# Fitting a nanobody to a TorD family chaperone

An exposed hydrophobic loop poses a problem of shape: a binder must fit closely enough to displace water from it, while also accommodating the polar groups nearby. The target here, a cytoplasmic TorD family chaperone from Campylobacterales, presents such a site, with valine, proline and phenylalanine near serines, a tryptophan and glutamates.

Target sequence: MHNLEIDKARLFLYNLLSLLFVEEYSKNKTEQIVQSLETLSDNSFDEDVRKAALEILEYLKENGNEKIYAHFQELFIVPFGDFVSLSASWYHEEREGGYMQLKVRDILGKTKIRKDEKSFSAPEDHYGFIFTLSSYLIEQQIANEIKEDLQKELFKEVINPYCDELFYKLIASNNPIYAPAGIILGNICNFERTYLDIEKPNK

Starting nanobody: EVQLVESGGGLVQPGGSLTLSCAASGFTISTYAMAWYRQAPGKKRELVAYILINGITNYMKSVKGRFTISRDNAKNSVYLQMNSLRAEDTAVYYCAAARGPGDEIYWGQGTLVTVSS

Numbering is sequential along each chain and follows no antibody scheme. All structures, and all verdicts on whether binding rises, falls or holds, are computed rather than measured.

At the start, nanobody residues Ala33, Ala35, Tyr37, Leu47, Tyr50, Ala98 and Ile105 surround target Phe80. The nanobody's Leu52 meets target Val78, and its Pro101 meets target Ile77 and Phe83. Each variant makes one or more swaps in the template, meaning the best nanobody so far.

1. Tyrosine goes in place of Gly102, a CDR3 residue that only grazes target Phe83 and Trp90. The swap is predicted to boost binding, and the variant becomes the template. The tyrosine lies against target Phe83, Ser85, Ser87, Trp90 and Glu96, and hydrogen-bonds to Ser85 and the backbone of Leu86. A ring tipped with a hydroxyl probably suits this partly aromatic, partly polar patch well enough to outweigh the packing lost between nanobody Ile105 and target Phe80.

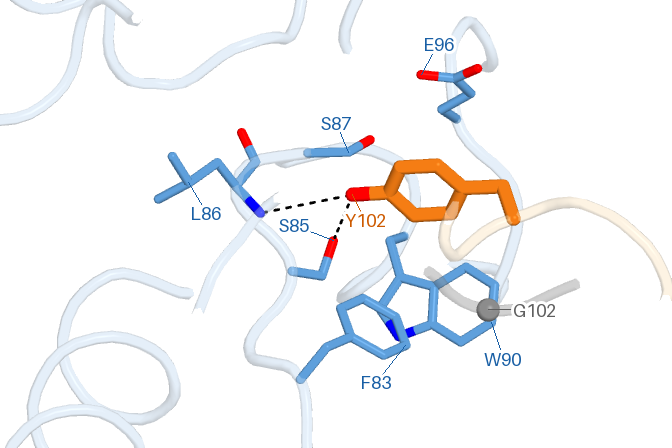
Tyrosine (orange) in place of Gly102 (gray), with target residues including Phe83, Ser85 and Trp90 in blue. The close-ups each come from a single predicted structure, whose polar contacts are dashed; only those that persist from model to model count as bonds in the text.

2. This variant has asparagine in place of Tyr50, whose ring in CDR2 rests on target Val78 and Phe80. Predicted binding diminishes sharply. No reliable bound structure emerges, but a short polar amide is presumably a poor cover for two hydrophobic side chains.

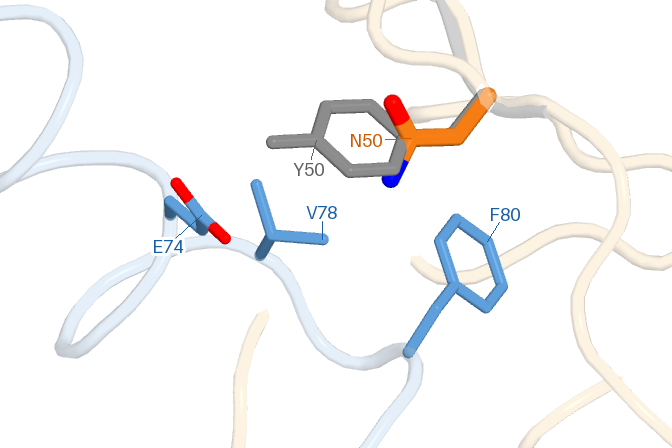
Asparagine in place of Tyr50, overlaid on the template's pose near target Val78 and Phe80.

3. Isoleucine stands in place of Tyr50, the same partner of target Val78 and Phe80. It too is predicted to diminish binding greatly, and its contacts cannot be assigned. Hydrophobicity alone seems insufficient here, since a branched side chain lacks the ring's reach and flat face.

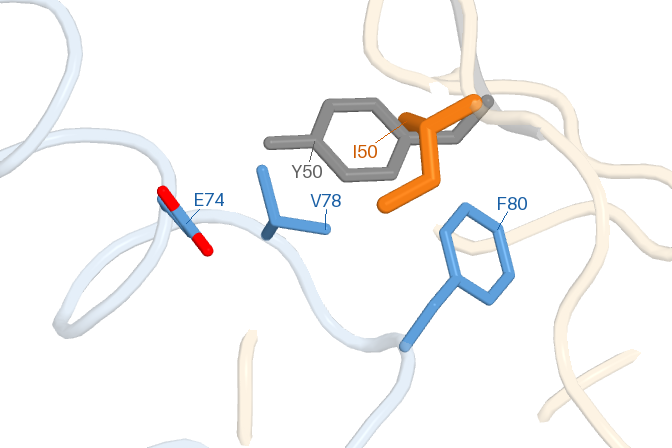
Isoleucine in place of Tyr50, overlaid on the template's pose near target Val78 and Phe80.

4. Four swaps come together: isoleucine in place of Ala33, valine in place of Ala97, aspartate in place of Gly100 and methionine in place of Pro101. In CDR1, Ala33 sits against target Pro79 and Phe80. In CDR3, Ala97 skims target Phe80, Gly100 skims target Ile77 and Pro79, and Pro101 presses on target Ile77 and Phe83. The set is predicted to diminish binding severely, leaving the nanobody's placement uncertain. Losing both glycine and proline may reshape CDR3, although no single swap can be blamed.

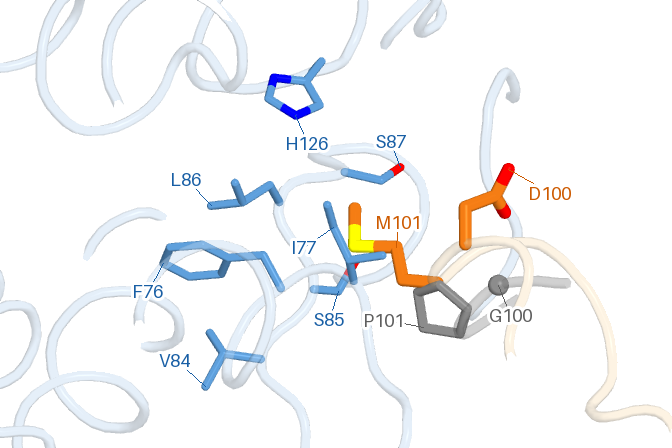
Methionine in place of Pro101 and aspartate in place of Gly100, with target Phe76, Ile77 and Ser85.

5. Isoleucine goes in place of Ala98, whose methyl group in CDR3 meets target Pro79 and Phe80. Modelled binding is greatly diminished, with no dependable complex to inspect. The likely cause is crowding, because alanine already reaches the target loop.

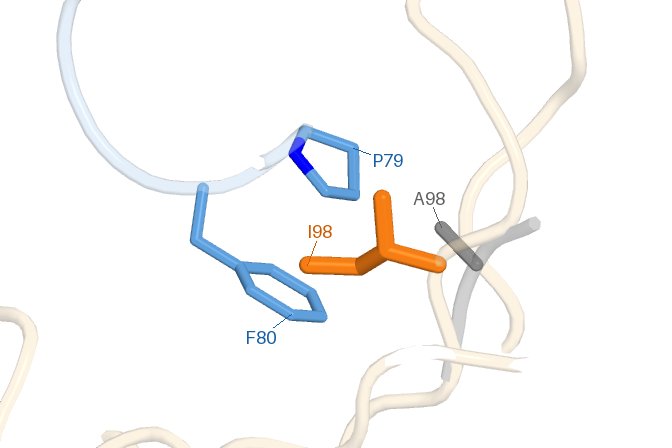
Isoleucine in place of Ala98, superimposed on the template's pose beside target Pro79 and Phe80.

6. This variant combines asparagine in place of Tyr50, phenylalanine in place of Asn58, proline in place of Ala96 and lysine in place of Ala98. Tyr50 and Ala98 flank target Phe80, which Ala96 brushes, while Asn58 brushes target Glu74. The swaps are predicted to diminish binding steeply, and the bound geometry is unresolved. Asparagine at 50 is damaging alone and could suffice, though a long, charged lysine beside the target's ring may add to the cost.

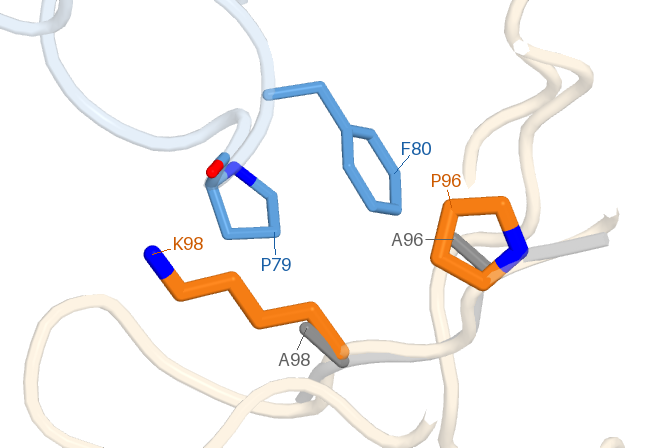
Lysine in place of Ala98 and proline in place of Ala96, on the template's pose beside target Pro79 and Phe80.

7. Here serine is in place of Ala33, serine in place of Asn54, arginine in place of Tyr102 and lysine in place of Ile105. Ala33 contacts target Pro79 and Phe80, and Tyr102 covers the patch around target Trp90. Asn54 lightly touches target Tyr69 and Gln73, as Ile105 does target Pro79. The combination is predicted to diminish binding. Ser33 keeps alanine's contacts, Ser54 has no lasting ones, and Lys105 meets target Phe80 and hydrogen-bonds to the backbone of Pro79. Arg102 still reaches target Phe83, Trp90 and Glu96 but loses both of tyrosine's hydrogen bonds, a possible contributor to the decline.

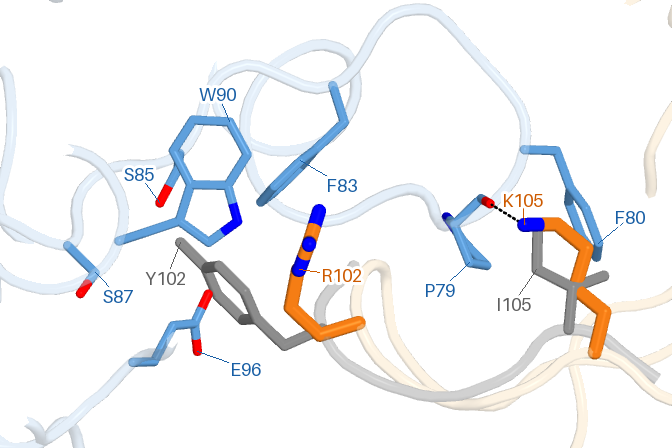
Arginine in place of Tyr102 and lysine in place of Ile105, with target Pro79, Phe80, Trp90 and Glu96.

8. Leucine goes in place of Ile56, a CDR2 residue at the fringe of target Tyr69 and Gln73. Predicted binding diminishes. Leucine keeps only a faint contact with target Gln73, and so small a difference does not readily explain the result.

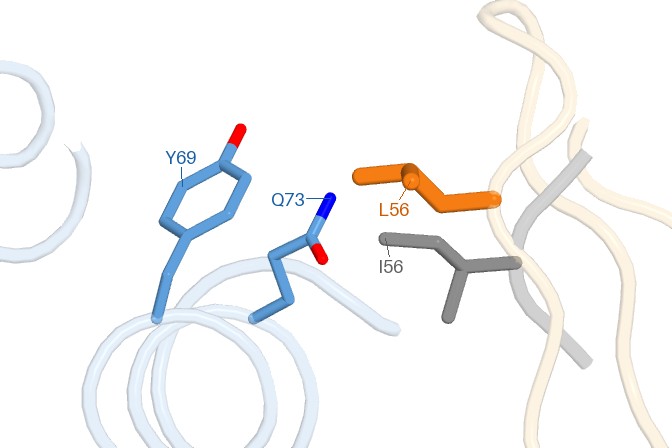
Leucine in place of Ile56, with target Tyr69 and Gln73.

9. Serines stand in place of Asn54, Ile56 and Asn58, with arginine in place of Tyr102. The three CDR2 residues skirt target Tyr69, Gln73 and Glu74, while Tyr102 occupies the patch at target Trp90. The variant is predicted to diminish binding heavily and yields no trustworthy contacts. Losses on two sides of the interface may compound, but their shares cannot be separated.

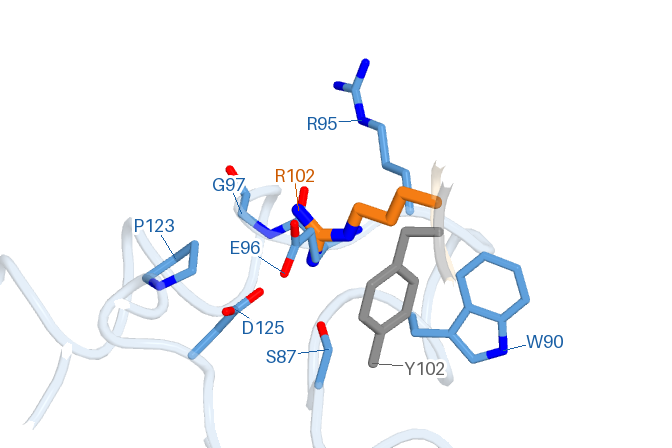
Arginine in place of Tyr102, overlaid on the template's pose near target Ser87, Trp90 and Glu96.

10. Leucine goes in place of Ala35, a CDR1 residue directly against target Phe80. Computed binding diminishes drastically, and no clear docking arrangement remains. As at position 98, the small alanine probably leaves room that the target's ring needs.

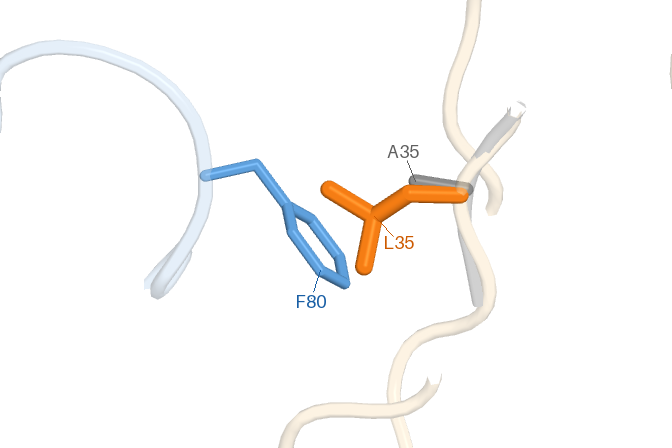
Leucine in place of Ala35, superimposed on the template's pose beside target Phe80.

11. Arginine in place of Tyr102 now appears alone, replacing the residue that rests on target Trp90 and hydrogen-bonds to target Ser85 and Leu86. This is predicted to diminish binding greatly, with no settled structure. A flexible cation apparently cannot stand in for the ring, even with target Glu96 nearby. The milder loss in variant 7 suggests that its other swaps partly compensate.

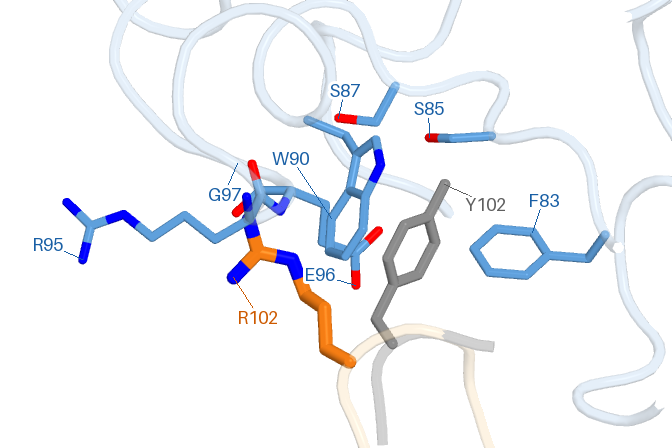
Arginine in place of Tyr102, on the template's pose among target Phe83, Ser85, Trp90 and Glu96.

12. Phenylalanine goes in place of Ala33, which contacts target Pro79 and Phe80. The swap is predicted to boost binding and joins Tyr102 in the template. The ring meets the same two residues, while nanobody Pro101 gains packing against target Pro79 and nanobody Leu52 loses it against target Val78. Unlike positions 35 and 98, this one seems to have room for a large side chain that covers more of the loop.

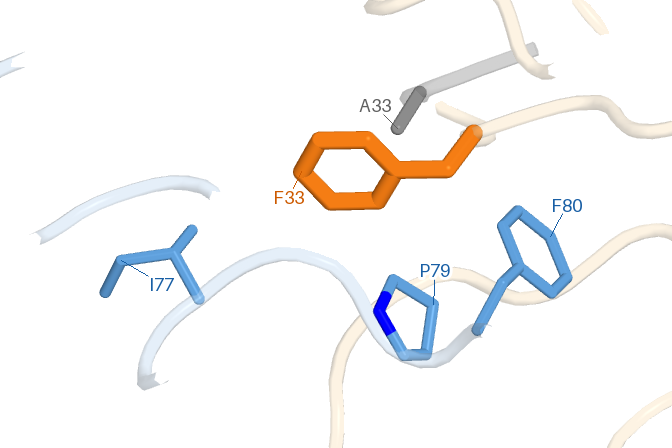
Phenylalanine in place of Ala33, with target Ile77, Pro79 and Phe80.

13. This variant has isoleucine in place of Thr31, a CDR1 residue with no persistent target contact. Predicted binding is essentially unchanged, so the template stays. Isoleucine also fails to engage the target, which probably explains the indifference.

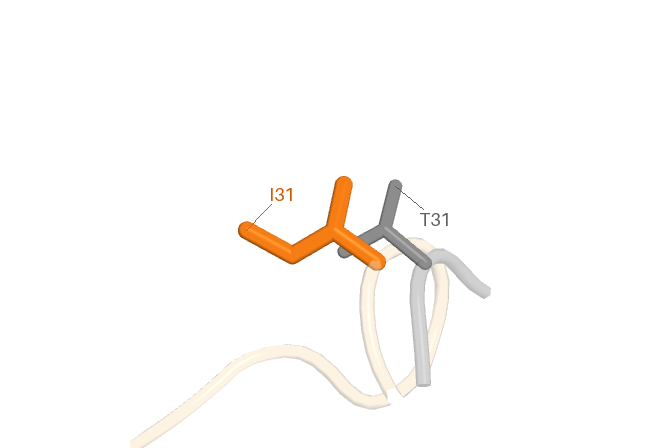
Isoleucine in place of Thr31, with no target residue near enough to show.

14. Aspartate goes in place of Asn54, which in the current template has no steady partner on the target. The swap is predicted to leave binding about level and is not kept. Aspartate just grazes target Gln73, likely too peripheral a contact to matter much.

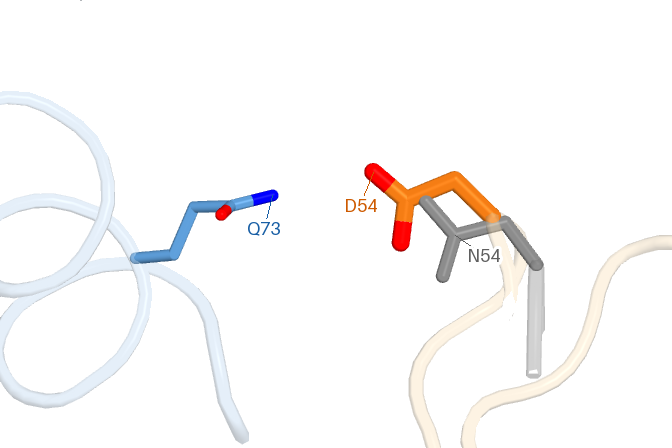
Aspartate in place of Asn54, with target Gln73.

15. Serine stands in place of Tyr102, which spans target Phe83, Ser87, Trp90 and Glu96 and hydrogen-bonds to target Ser85. Binding is predicted to diminish sharply, and the complex cannot be modelled with confidence. Serine retains a hydroxyl, but presumably cannot deliver it to the same spot or replace the ring's surface.

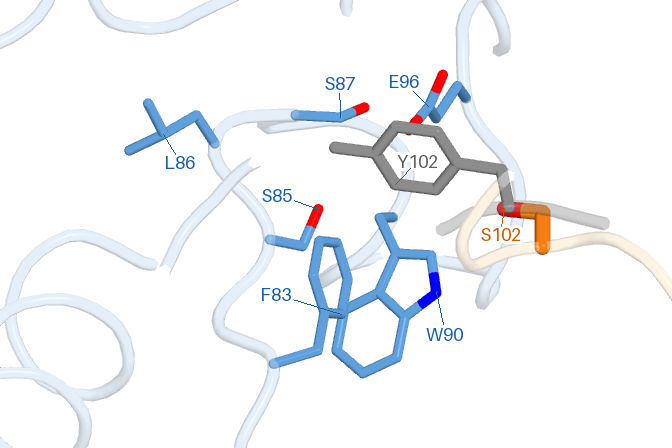
Serine in place of Tyr102, with target Phe83, Ser85, Trp90 and Glu96.

16. The swaps are serine in place of Thr28, isoleucine in place of Thr31, proline in place of Ile53 and aspartate in place of Asn54. None of these CDR1 and CDR2 residues touches the target consistently. Together they are predicted to boost binding, and all four enter the template. Only Asp54 brushes the target, at Gln73, but nanobody Phe33 and Leu52 both gain packing against target Val78. The benefit may therefore be indirect, through loop shape. Proline could stiffen CDR2, but it is not tested alone, and the swaps at 31 and 54 are individually neutral.

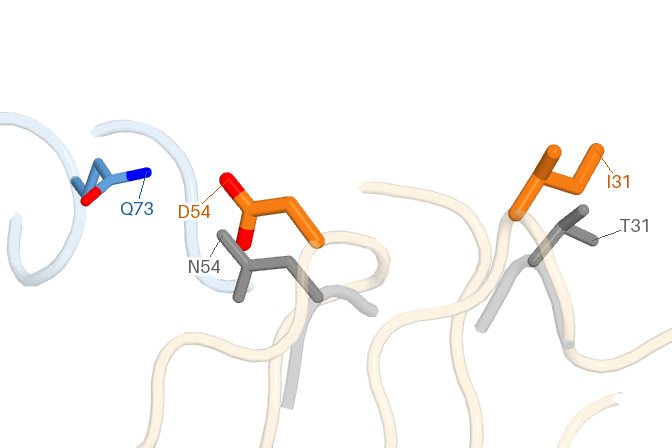
Aspartate in place of Asn54 and isoleucine in place of Thr31, with target Gln73.

17. Isoleucine goes in place of Pro101, which lies against target Ile77, Pro79 and Phe83. Predicted binding holds roughly steady, and the template keeps proline. Isoleucine reaches the same three residues, although nanobody Tyr102 loses its packing against target Phe83 and Ser87. Another nonpolar side chain can apparently do proline's job.

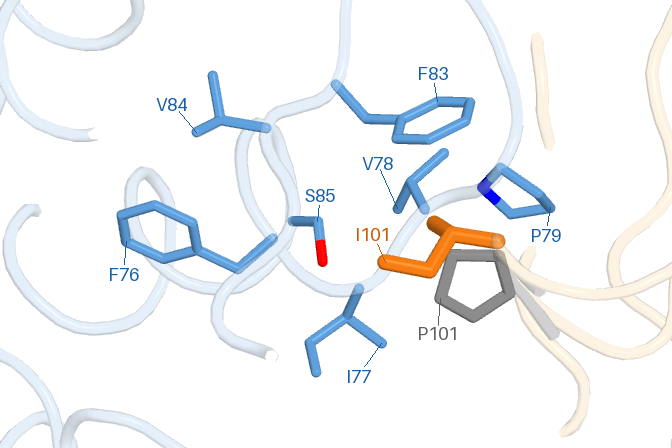
Isoleucine in place of Pro101, with target Ile77, Pro79 and Phe83.

18. This variant carries tyrosine in place of Met34, asparagine in place of Asp54, alanine in place of Pro101 and isoleucine in place of Tyr102. Met34 and Asp54 make glancing contact with target Phe80 and Gln73, respectively. Pro101 covers target Ile77, Pro79 and Phe83, and Tyr102 the patch around target Trp90. The set is predicted to diminish binding severely, giving no credible complex. Losing Tyr102 is a plausible cause, given the other swaps there, but its effect is not isolated.

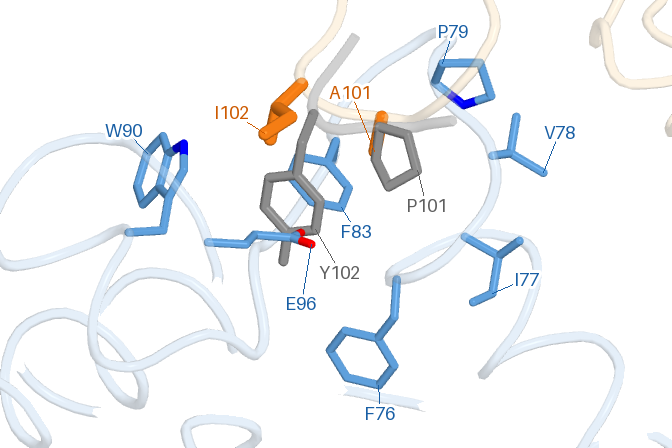
Isoleucine in place of Tyr102 and alanine in place of Pro101, with target Ile77, Pro79, Phe83 and Trp90.

The best design is variant 16, which differs from the start by Ser28, Ile31, Phe33, Pro53, Asp54 and Tyr102. It is predicted to bind far better than the starting nanobody, with moderate confidence in the modelled interface.

Final nanobody: EVQLVESGGGLVQPGGSLTLSCAASGFSISIYFMAWYRQAPGKKRELVAYILPDGITNYMKSVKGRFTISRDNAKNSVYLQMNSLRAEDTAVYYCAAARGPYDEIYWGQGTLVTVSS

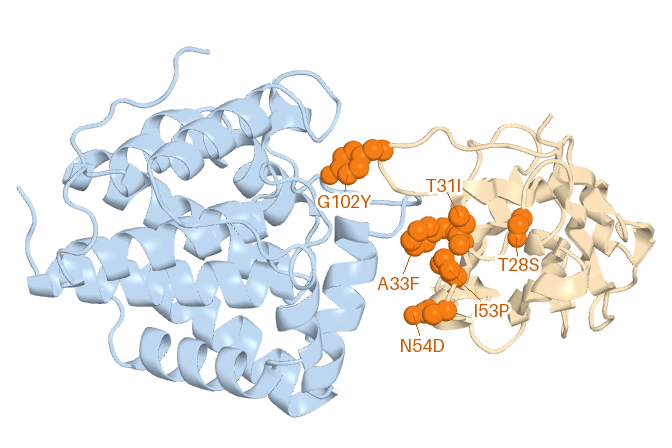
The final complex, with the target pale blue, the nanobody pale orange and side chains that differ from the start as orange spheres.

The predictions favor a binder that encloses target Phe80 and its neighbors in a closely fitted hydrophobic pocket. On the nanobody, that means aromatic rings at 33 and 50 and small alanines at 35 and 98, with Tyr37, Leu47, Leu52 and Ile105 completing the contact surface. Beside the pocket, they favor proline or isoleucine at 101, and tyrosine at 102 to cover target Trp90 and hydrogen-bond to target Ser85. At the rim, isoleucine is preferred to leucine at 56, and loop residues with little target contact may help in combination. The swaps to avoid are those that add bulk at 35 or 98, or remove the ring at 50 or 102.